Student: This site looks awkward. Greasy side chains, several of them aromatic, sit among arginines, glutamates and histidines, so a binder has to cover the grease without leaving charges badly paired. The target is a DUF86 domain-containing protein, and the binder is a minibinder of 94 residues with three helices.
Target sequence: MAQLIRITPNKARAASILRMVESTLEMISMLDANRFPSHIVREYYEALRELISIRLLLDGYIVKGEGAHKHMIHYLGEKNLLPLEDRKLIDELREIRNHISYDGFFVEAAYLQRKRLPILDVVTKLKKLISV
Starting binder: MSRSEKEKKKRKKFLKSLSDEDIITFLLFLLFQLKQINKFHFSEDRREDVIEEAKQWLDAMEKAPIKDEKIKKALKKAIKELKKVEKKFKKEKH

Predicted starting complex, target first:
Amino acid sequence: MAQLIRITPNKARAASILRMVESTLEMISMLDANRFPSHIVREYYEALRELISIRLLLDGYIVKGEGAHKHMIHYLGEKNLLPLEDRKLIDELREIRNHISYDGFFVEAAYLQRKRLPILDVVTKLKKLISV
Amino acid sequence: MSRSEKEKKKRKKFLKSLSDEDIITFLLFLLFQLKQINKFHFSEDRREDVIEEAKQWLDAMEKAPIKDEKIKKALKKAIKELKKVEKKFKKEKH
Repeated sequence: MAQLIRITPNKARAASILRMVESTLEMISMLDANRFPSHIVREYYEALRELISIRLLLDGYIVKGEGAHKHMIHYLGEKNLLPLEDRKLIDELREIRNHISYDGFFVEAAYLQRKRLPILDVVTKLKKLISV
Repeated sequence: MSRSEKEKKKRKKFLKSLSDEDIITFLLFLLFQLKQINKFHFSEDRREDVIEEAKQWLDAMEKAPIKDEKIKKALKKAIKELKKVEKKFKKEKH
């Protein structure tokens, strides 16, 4: 069971994670979307997860344990920070990432073509949540 | 067949599906990832995932019958960076 652990907020840590996220998004541009859709989708999910972790860090929390990623998404709902539709997209990506990592699942380029703009919209929304 | 052996076969199959240009692009991606975790403060879990993923792919490429000299050169650079990153973060774990 995932645990929400109380910590002292750290703005320097949050800024460092944000710079890493921006570098991850830059890395995605190196990959041909027709050849590496699975890797691109996984990296988009990791970027989203890290943005959520920044928000938790600013609120004075980290999440550890089994199901930590799902608990992070649930946190956004409990705090009314992100609409249900956007949270459903993040959760869909979490499940896809798990299948890629553990079951050898491959994402089709058509999926990425349909979801890229919705994903980037959620990235923008999450960046706004941590900008103050 | 164990899960580890199934994953190795899937990686080999994926690599066979790639052109030489795609393989070079993938190696540059792996190299960029490895350099990022040296440069930024990644979470420990994320660093471990990046290192393990890179190790598995570079091991698979090293065992593949690759003859293109540009690919061999890029592979050597990526393996060197992996070893540098592994050495750095193993000291942090003990």

Tutor: That is the problem to keep in mind. Everything we say about structure or binding here comes from computation, and none of it has been measured. The starting design is our first baseline, and a replacement is carried forward only if it is predicted to beat the baseline of its round.

Student: Take L18V first. L18 is in the loop between helices 1 and 2, against the target's F36. How does the replacement compare with the baseline?

Tutor: It probably underperforms, so L18 stays. The model gives no trustworthy placement for V18, so the contacts can't explain the result. Valine is smaller than leucine, and may simply cover less of F36.

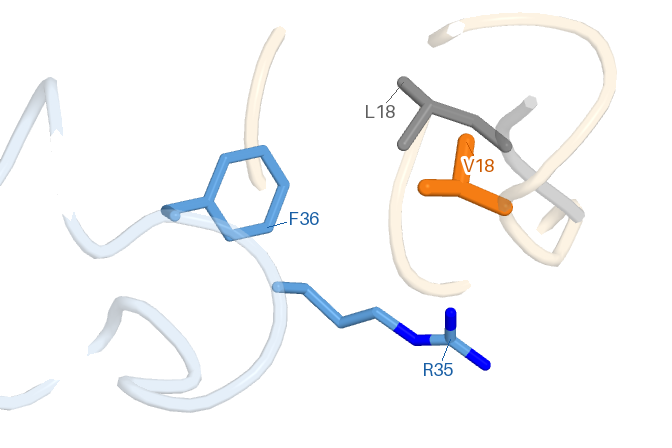
L18V near the target's R35 and F36, with the old side chain in gray, the new one in orange and the target's residues in blue. The close-ups each come from a single predicted structure, whose polar contacts are dashed; a bond that most other predictions lack is treated as absent in the text.

Student: Next is F42M, in the loop between helices 2 and 3. F42 lies against the target's M20. How is binding affected?

Tutor: Positively, by prediction, and M42 joins the baseline. It still lies on M20, while the binder's H41 now touches S16. The binder's D22 also ends up near the target's D32, an unhelpful pairing of like charges. Perhaps methionine's flexible chain fits against M20 more easily than a rigid ring.

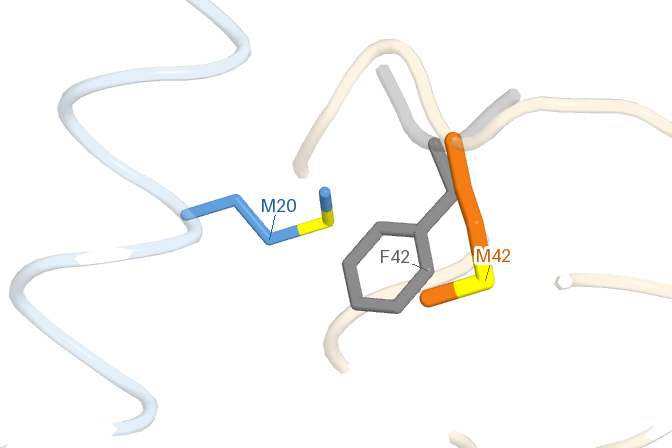
F42M beside the target's M20.

Student: Round three is E7D. E7, on helix 1, only grazes the target's S101 and Y102. Is the variant an improvement or a regression?

Tutor: Neither; it is predicted to perform on par, and E7 stays. D7 makes no lasting contact with the target. Aspartate has the same charge on a shorter chain, and since E7 was doing little, little is lost.

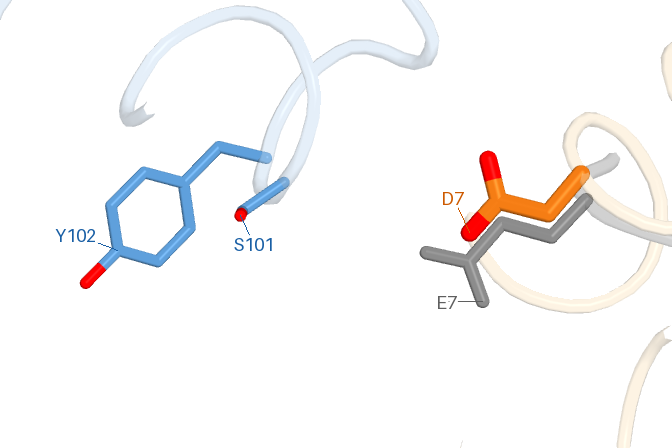
E7D near the target's S101 and Y102.

Student: Now a pair, F26Q/E53Q. F26, on helix 2, packs against F36 and H39 of the target, and E53, on helix 3, forms a salt bridge with R42. What is the consequence for binding?

Tutor: Reduced binding, the model expects, so neither replacement is kept. Q26 hydrogen-bonds to H39 but leaves F36, and Q53 has only a faint touch on R42 and S101. The binder's F14 and L18 come away from F36 too, although E21 gains a salt bridge with R35. Lost aromatic cover is a plausible cause, but the round can't separate the two replacements.

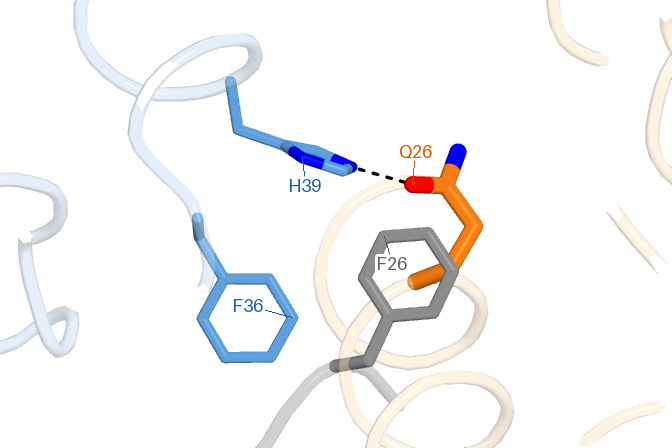
F26Q near the target's F36 and H39.

Student: F29Y, also on helix 2, adds one hydroxyl. F29 sits among the target's M27, L31 and E43. Does the replacement weaken or strengthen binding?

Tutor: Neither; binding is predicted to hold steady, and F29 stays. Y29 keeps those contacts, touches H39 and adds hydrogen bonds to R42 and E43. The contacts don't show why those bonds bring no gain, but the ring itself is preserved.

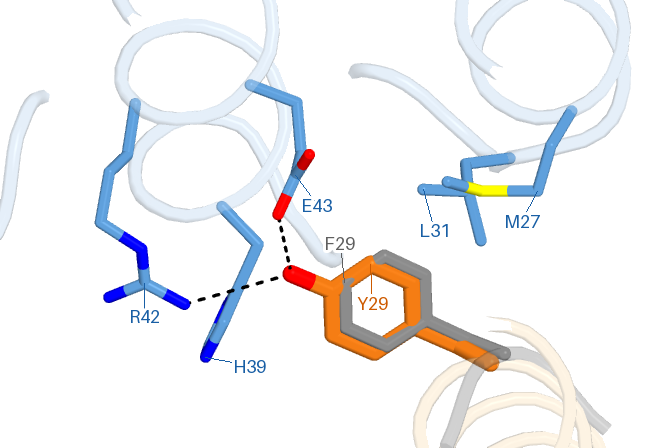
F29Y among the target's M27, L31, H39, R42 and E43.

Student: Then D22V, at the start of helix 2. D22 has a salt bridge with the target's R35 but sits close to D32, which is also negative. How does valine compare with the baseline?

Tutor: It probably underperforms, and by a wide margin, so D22 stays. V22 packs on F36 and has no salt bridge. The binder's F14 leaves H39 and L18 leaves F36, while R3 gains a hydrogen bond to Y102. A purely greasy side chain may suit a spot between two charged residues poorly.

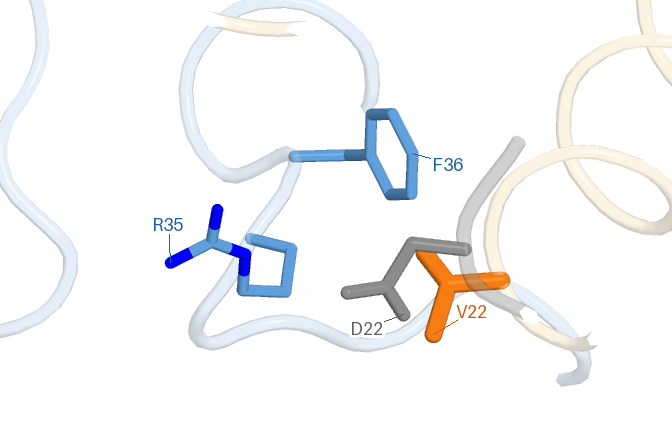
D22V near the target's R35 and F36.

Student: Same position, but D22N. That gives up the charge and keeps a polar group. How is binding affected?

Tutor: Positively, by prediction, and N22 enters the baseline. It packs on F36, and the binder's T25 now reaches L31, though H41 loses S16. The salt bridge is gone here too, so its loss alone can't explain valine's poor showing. Asparagine probably helps by removing the repulsion with D32 while staying polar.

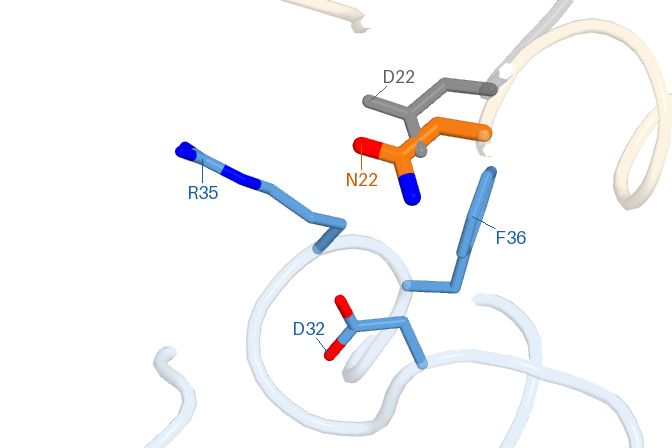
D22N near the target's D32, R35 and F36.

Student: N22E puts a negative charge back, on a longer chain. N22 currently packs on F36. Improvement or regression?

Tutor: A regression, by prediction, so N22 stays. E22 regains the salt bridge with R35, but again sits near D32. Elsewhere, D45 gains a hydrogen bond to H69, while F14 and W57 both lose F105. The likely reading is that attraction to R35 doesn't make up for a negative charge beside D32.

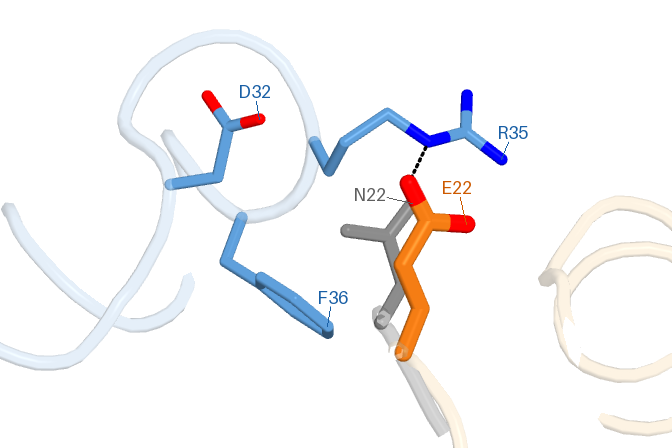
N22E near the target's D32, R35 and F36.

Student: The ninth round pairs F29H/F40Y. F29 covers M27, L31, H39 and E43, and F40, in the loop after helix 2, covers R19, M20 and S23. What is the consequence for binding?

Tutor: Strongly reduced binding, in the model's estimate, and the baseline is unchanged. H29 keeps M27 and L31 but loses H39 and E43, and Y40 loses S23. New hydrogen bonds from the binder's S43 to R49 and E50 don't rescue it. Histidine is smaller and more polar than phenylalanine, which may suit this greasy spot less, but the pair leaves the blame unassigned.

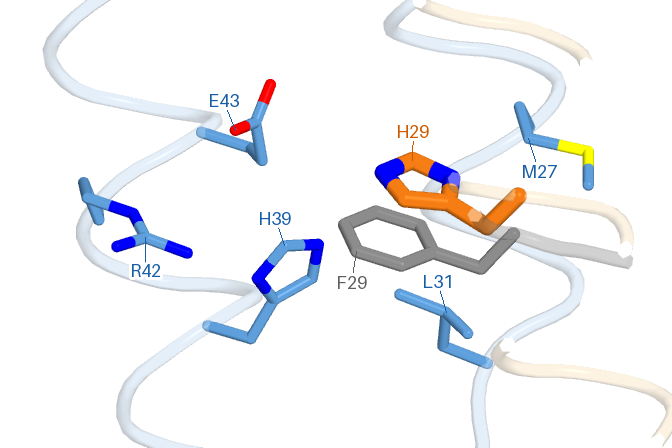
F29H among the target's M27, L31, H39, R42 and E43.

Student: W57E is on helix 3, where W57 packs on the target's F105. Does the replacement weaken or strengthen binding?

Tutor: It weakens it, and the predicted drop is large. W57 stays. E57 has no steady contact with the target, and the binder's D49 loses its salt bridge with R97. A charged side chain probably can't replace a broad aromatic one beside F105.

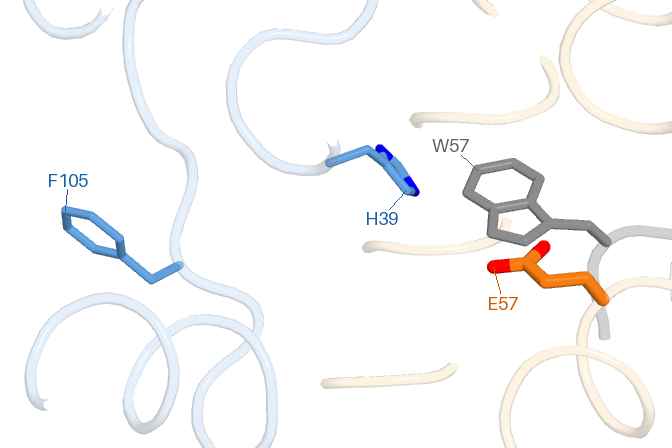
W57E near the target's H39 and F105.

Student: Now Q33L/E53Q. Q33, on helix 2, packs on M27 and hydrogen-bonds to E43, and E53 has its salt bridge with R42. How does the pair compare with the baseline?

Tutor: It probably outperforms it, so both replacements are carried forward. L33 packs on E43, and Q53 packs on R42 without the salt bridge. K10 now touches G104, and F14 moves from F105 to F106, while N22 and T25 each lose a contact. E53Q was also in a losing pair, so its own effect is unclear, and the contacts don't say which replacement helps.

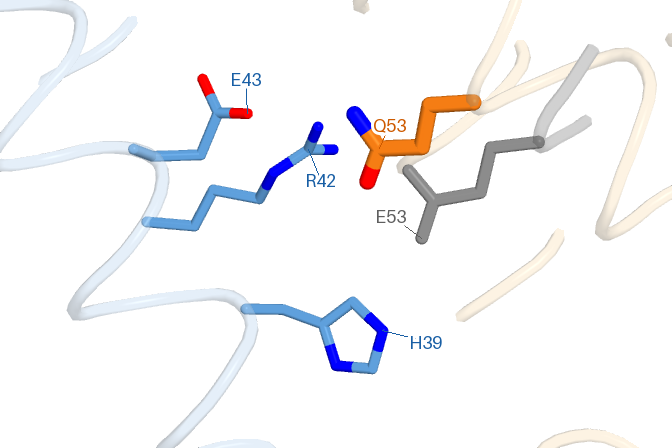
E53Q near the target's H39, R42 and E43.

Student: Three together: F14Y/H41D/Q56K. F14, on helix 1, packs on F36, H39 and F106. H41, in the loop before helix 3, bonds to R13 and S16. Q56, on helix 3, touches nothing steadily. How is binding affected?

Tutor: Positively, by prediction, and all three join the baseline. Y14 gives up F36 but hydrogen-bonds to H39. D41 forms a salt bridge with R13, and K56 hydrogen-bonds to the backbone of S101. Opposite charges at D41 and R13 are an appealing explanation, but the three can't be ranked from this round.

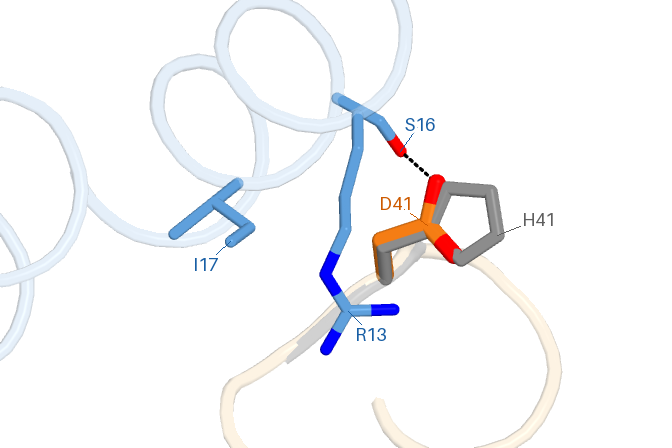
H41D near the target's R13, S16 and I17.

Student: Back to helix 2 with F26S. F26 still packs on F36 and H39. Is the small polar residue an improvement or a regression?

Tutor: A regression, and a large one by prediction, so F26 stays. The model doesn't settle on a pose, so there are no new contacts to read. Serine has no ring to lay against F36 and H39, which is the likeliest reason.

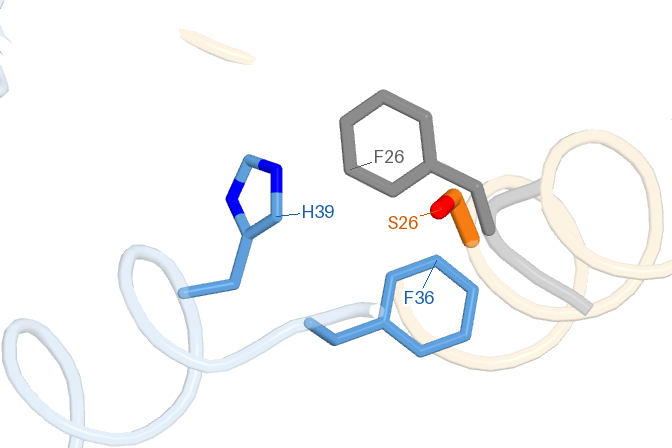
F26S near the target's F36 and H39, with the variant laid onto the earlier design's pose.

Student: F26N/D41T/Q53D changes three positions. F26 has the same partners, D41 holds R13 and S16, and Q53 packs on R42. What is the consequence?

Tutor: Much reduced binding, as modelled, and none of the three is kept. Again the pose is too uncertain to interpret. Losing the ring at 26 and the charge at 41 could both matter, but nothing here divides the loss.

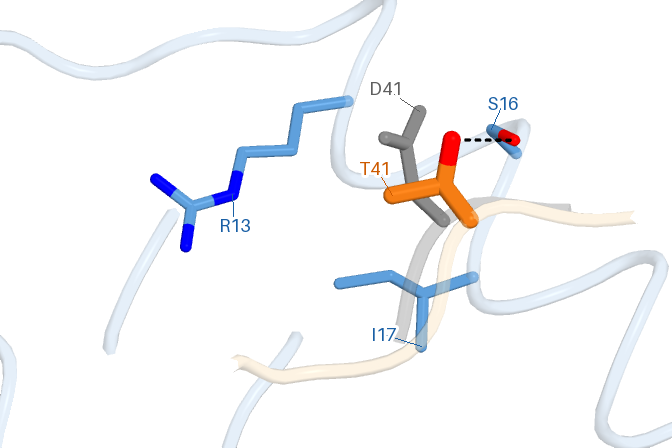
D41T near the target's R13, S16 and I17.

Student: M42F puts the original phenylalanine back. M42 packs on M20, and its backbone hydrogen-bonds to R13. Does that weaken or strengthen binding?

Tutor: It weakens it, with a large predicted loss, so M42 stays. F42 still packs on M20, but the backbone bond to R13 is gone. K10 loses its bond to the backbone of D103, and Y14 its bond to H39. This agrees with the earlier F42M round, and the stiffer, bulkier ring may fit less well here.

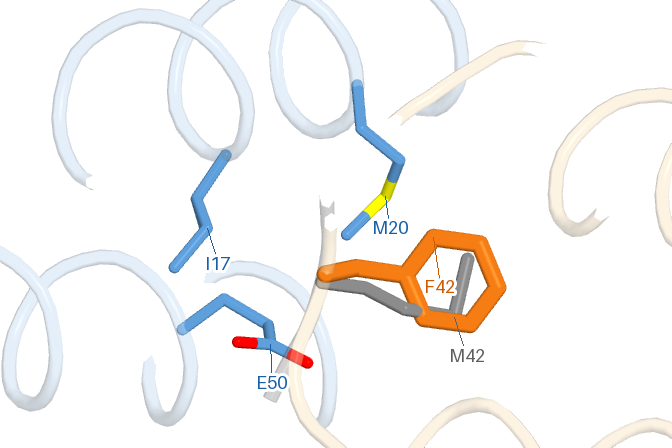
M42F near the target's I17, M20 and E50.

Student: F40K/M42F keeps that phenylalanine and adds a lysine. F40 packs on R19, M20 and S23, and M42 is as before. How does the pair compare with the baseline?

Tutor: It probably underperforms, and the baseline stands. K40 has no steady contact, F42 packs on M20, and the neighboring K39 leans on M20 as well. K10 loses D103 and G104. A positive lysine near R19 is unpromising, but M42F already loses alone, so this round says little about K40 itself.

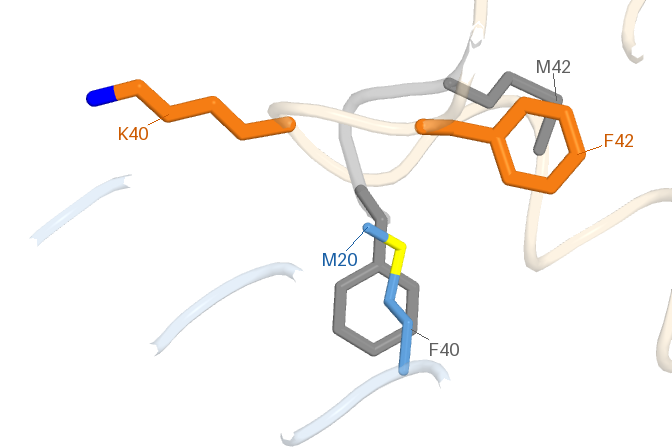
F40K/M42F near the target's M20, with the old binder laid onto the new pose.

Student: And F40Y alone, with F40 packed on R19, M20 and S23?

Tutor: Binding isn't really affected, according to the prediction, and F40 stays. Y40 touches the same three residues, presumably because the ring is kept. That makes F29H the likelier culprit in the ninth round, though the baseline has changed since.

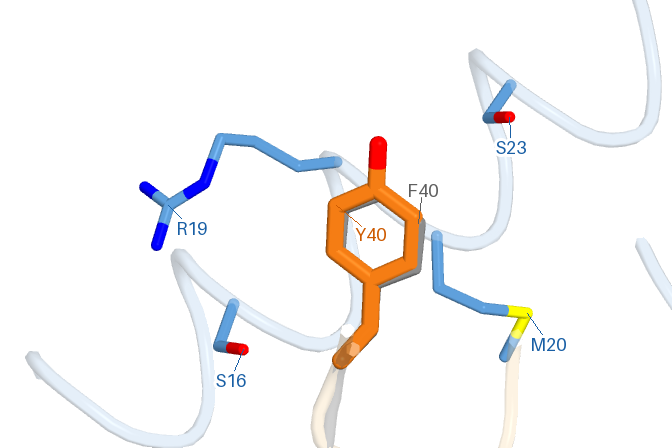
F40Y near the target's S16, R19, M20 and S23.

Student: So which design comes out best?

Tutor: The one carrying F14Y, D22N, Q33L, H41D, F42M, E53Q and Q56K. It is predicted to be far better than the start.
Final binder: MSRSEKEKKKRKKYLKSLSDENIITFLLFLLFLLKQINKFDMSEDRREDVIEQAKKWLDAMEKAPIKDEKIKKALKKAIKELKKVEKKFKKEKH

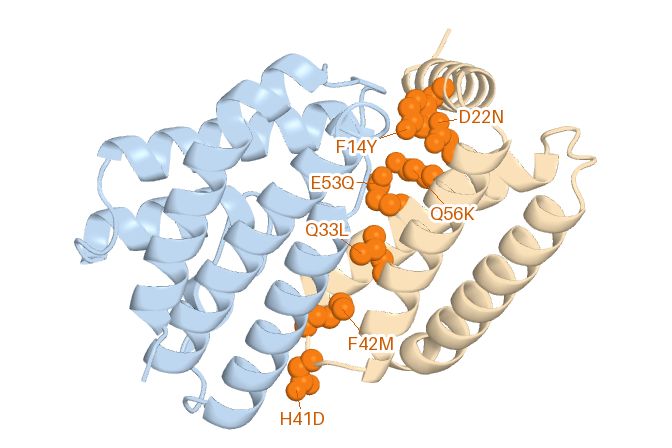
The whole final complex, with the target in pale blue, the binder in pale orange and the side chains that differ from the start as orange spheres.

Student: What does this target want from a binder, then?

Tutor: The predictions favor aromatic rings on helix 2. F26 covers F36 and H39, and every polar stand-in loses, though only serine was tested alone. Position 29, over M27 and L31, accepts phenylalanine or tyrosine, and histidine lost in company. Position 40, by M20, also takes either ring. On helix 3, W57 should stay aromatic, and glutamate there is costly.

Student: And the other positions?

Tutor: Position 42 favors methionine over phenylalanine, in both directions tested. L18 is better left as leucine than cut to valine. Position 22 favors a polar, uncharged side chain: asparagine beats aspartate, valine and glutamate, so avoid negative charge near D32. An acid at 41 facing R13, a leucine at 33 and a lysine at 56 reaching the backbone of S101 all look promising, but each arrived in company. Position 7 tolerates either acid, and position 53 remains unresolved.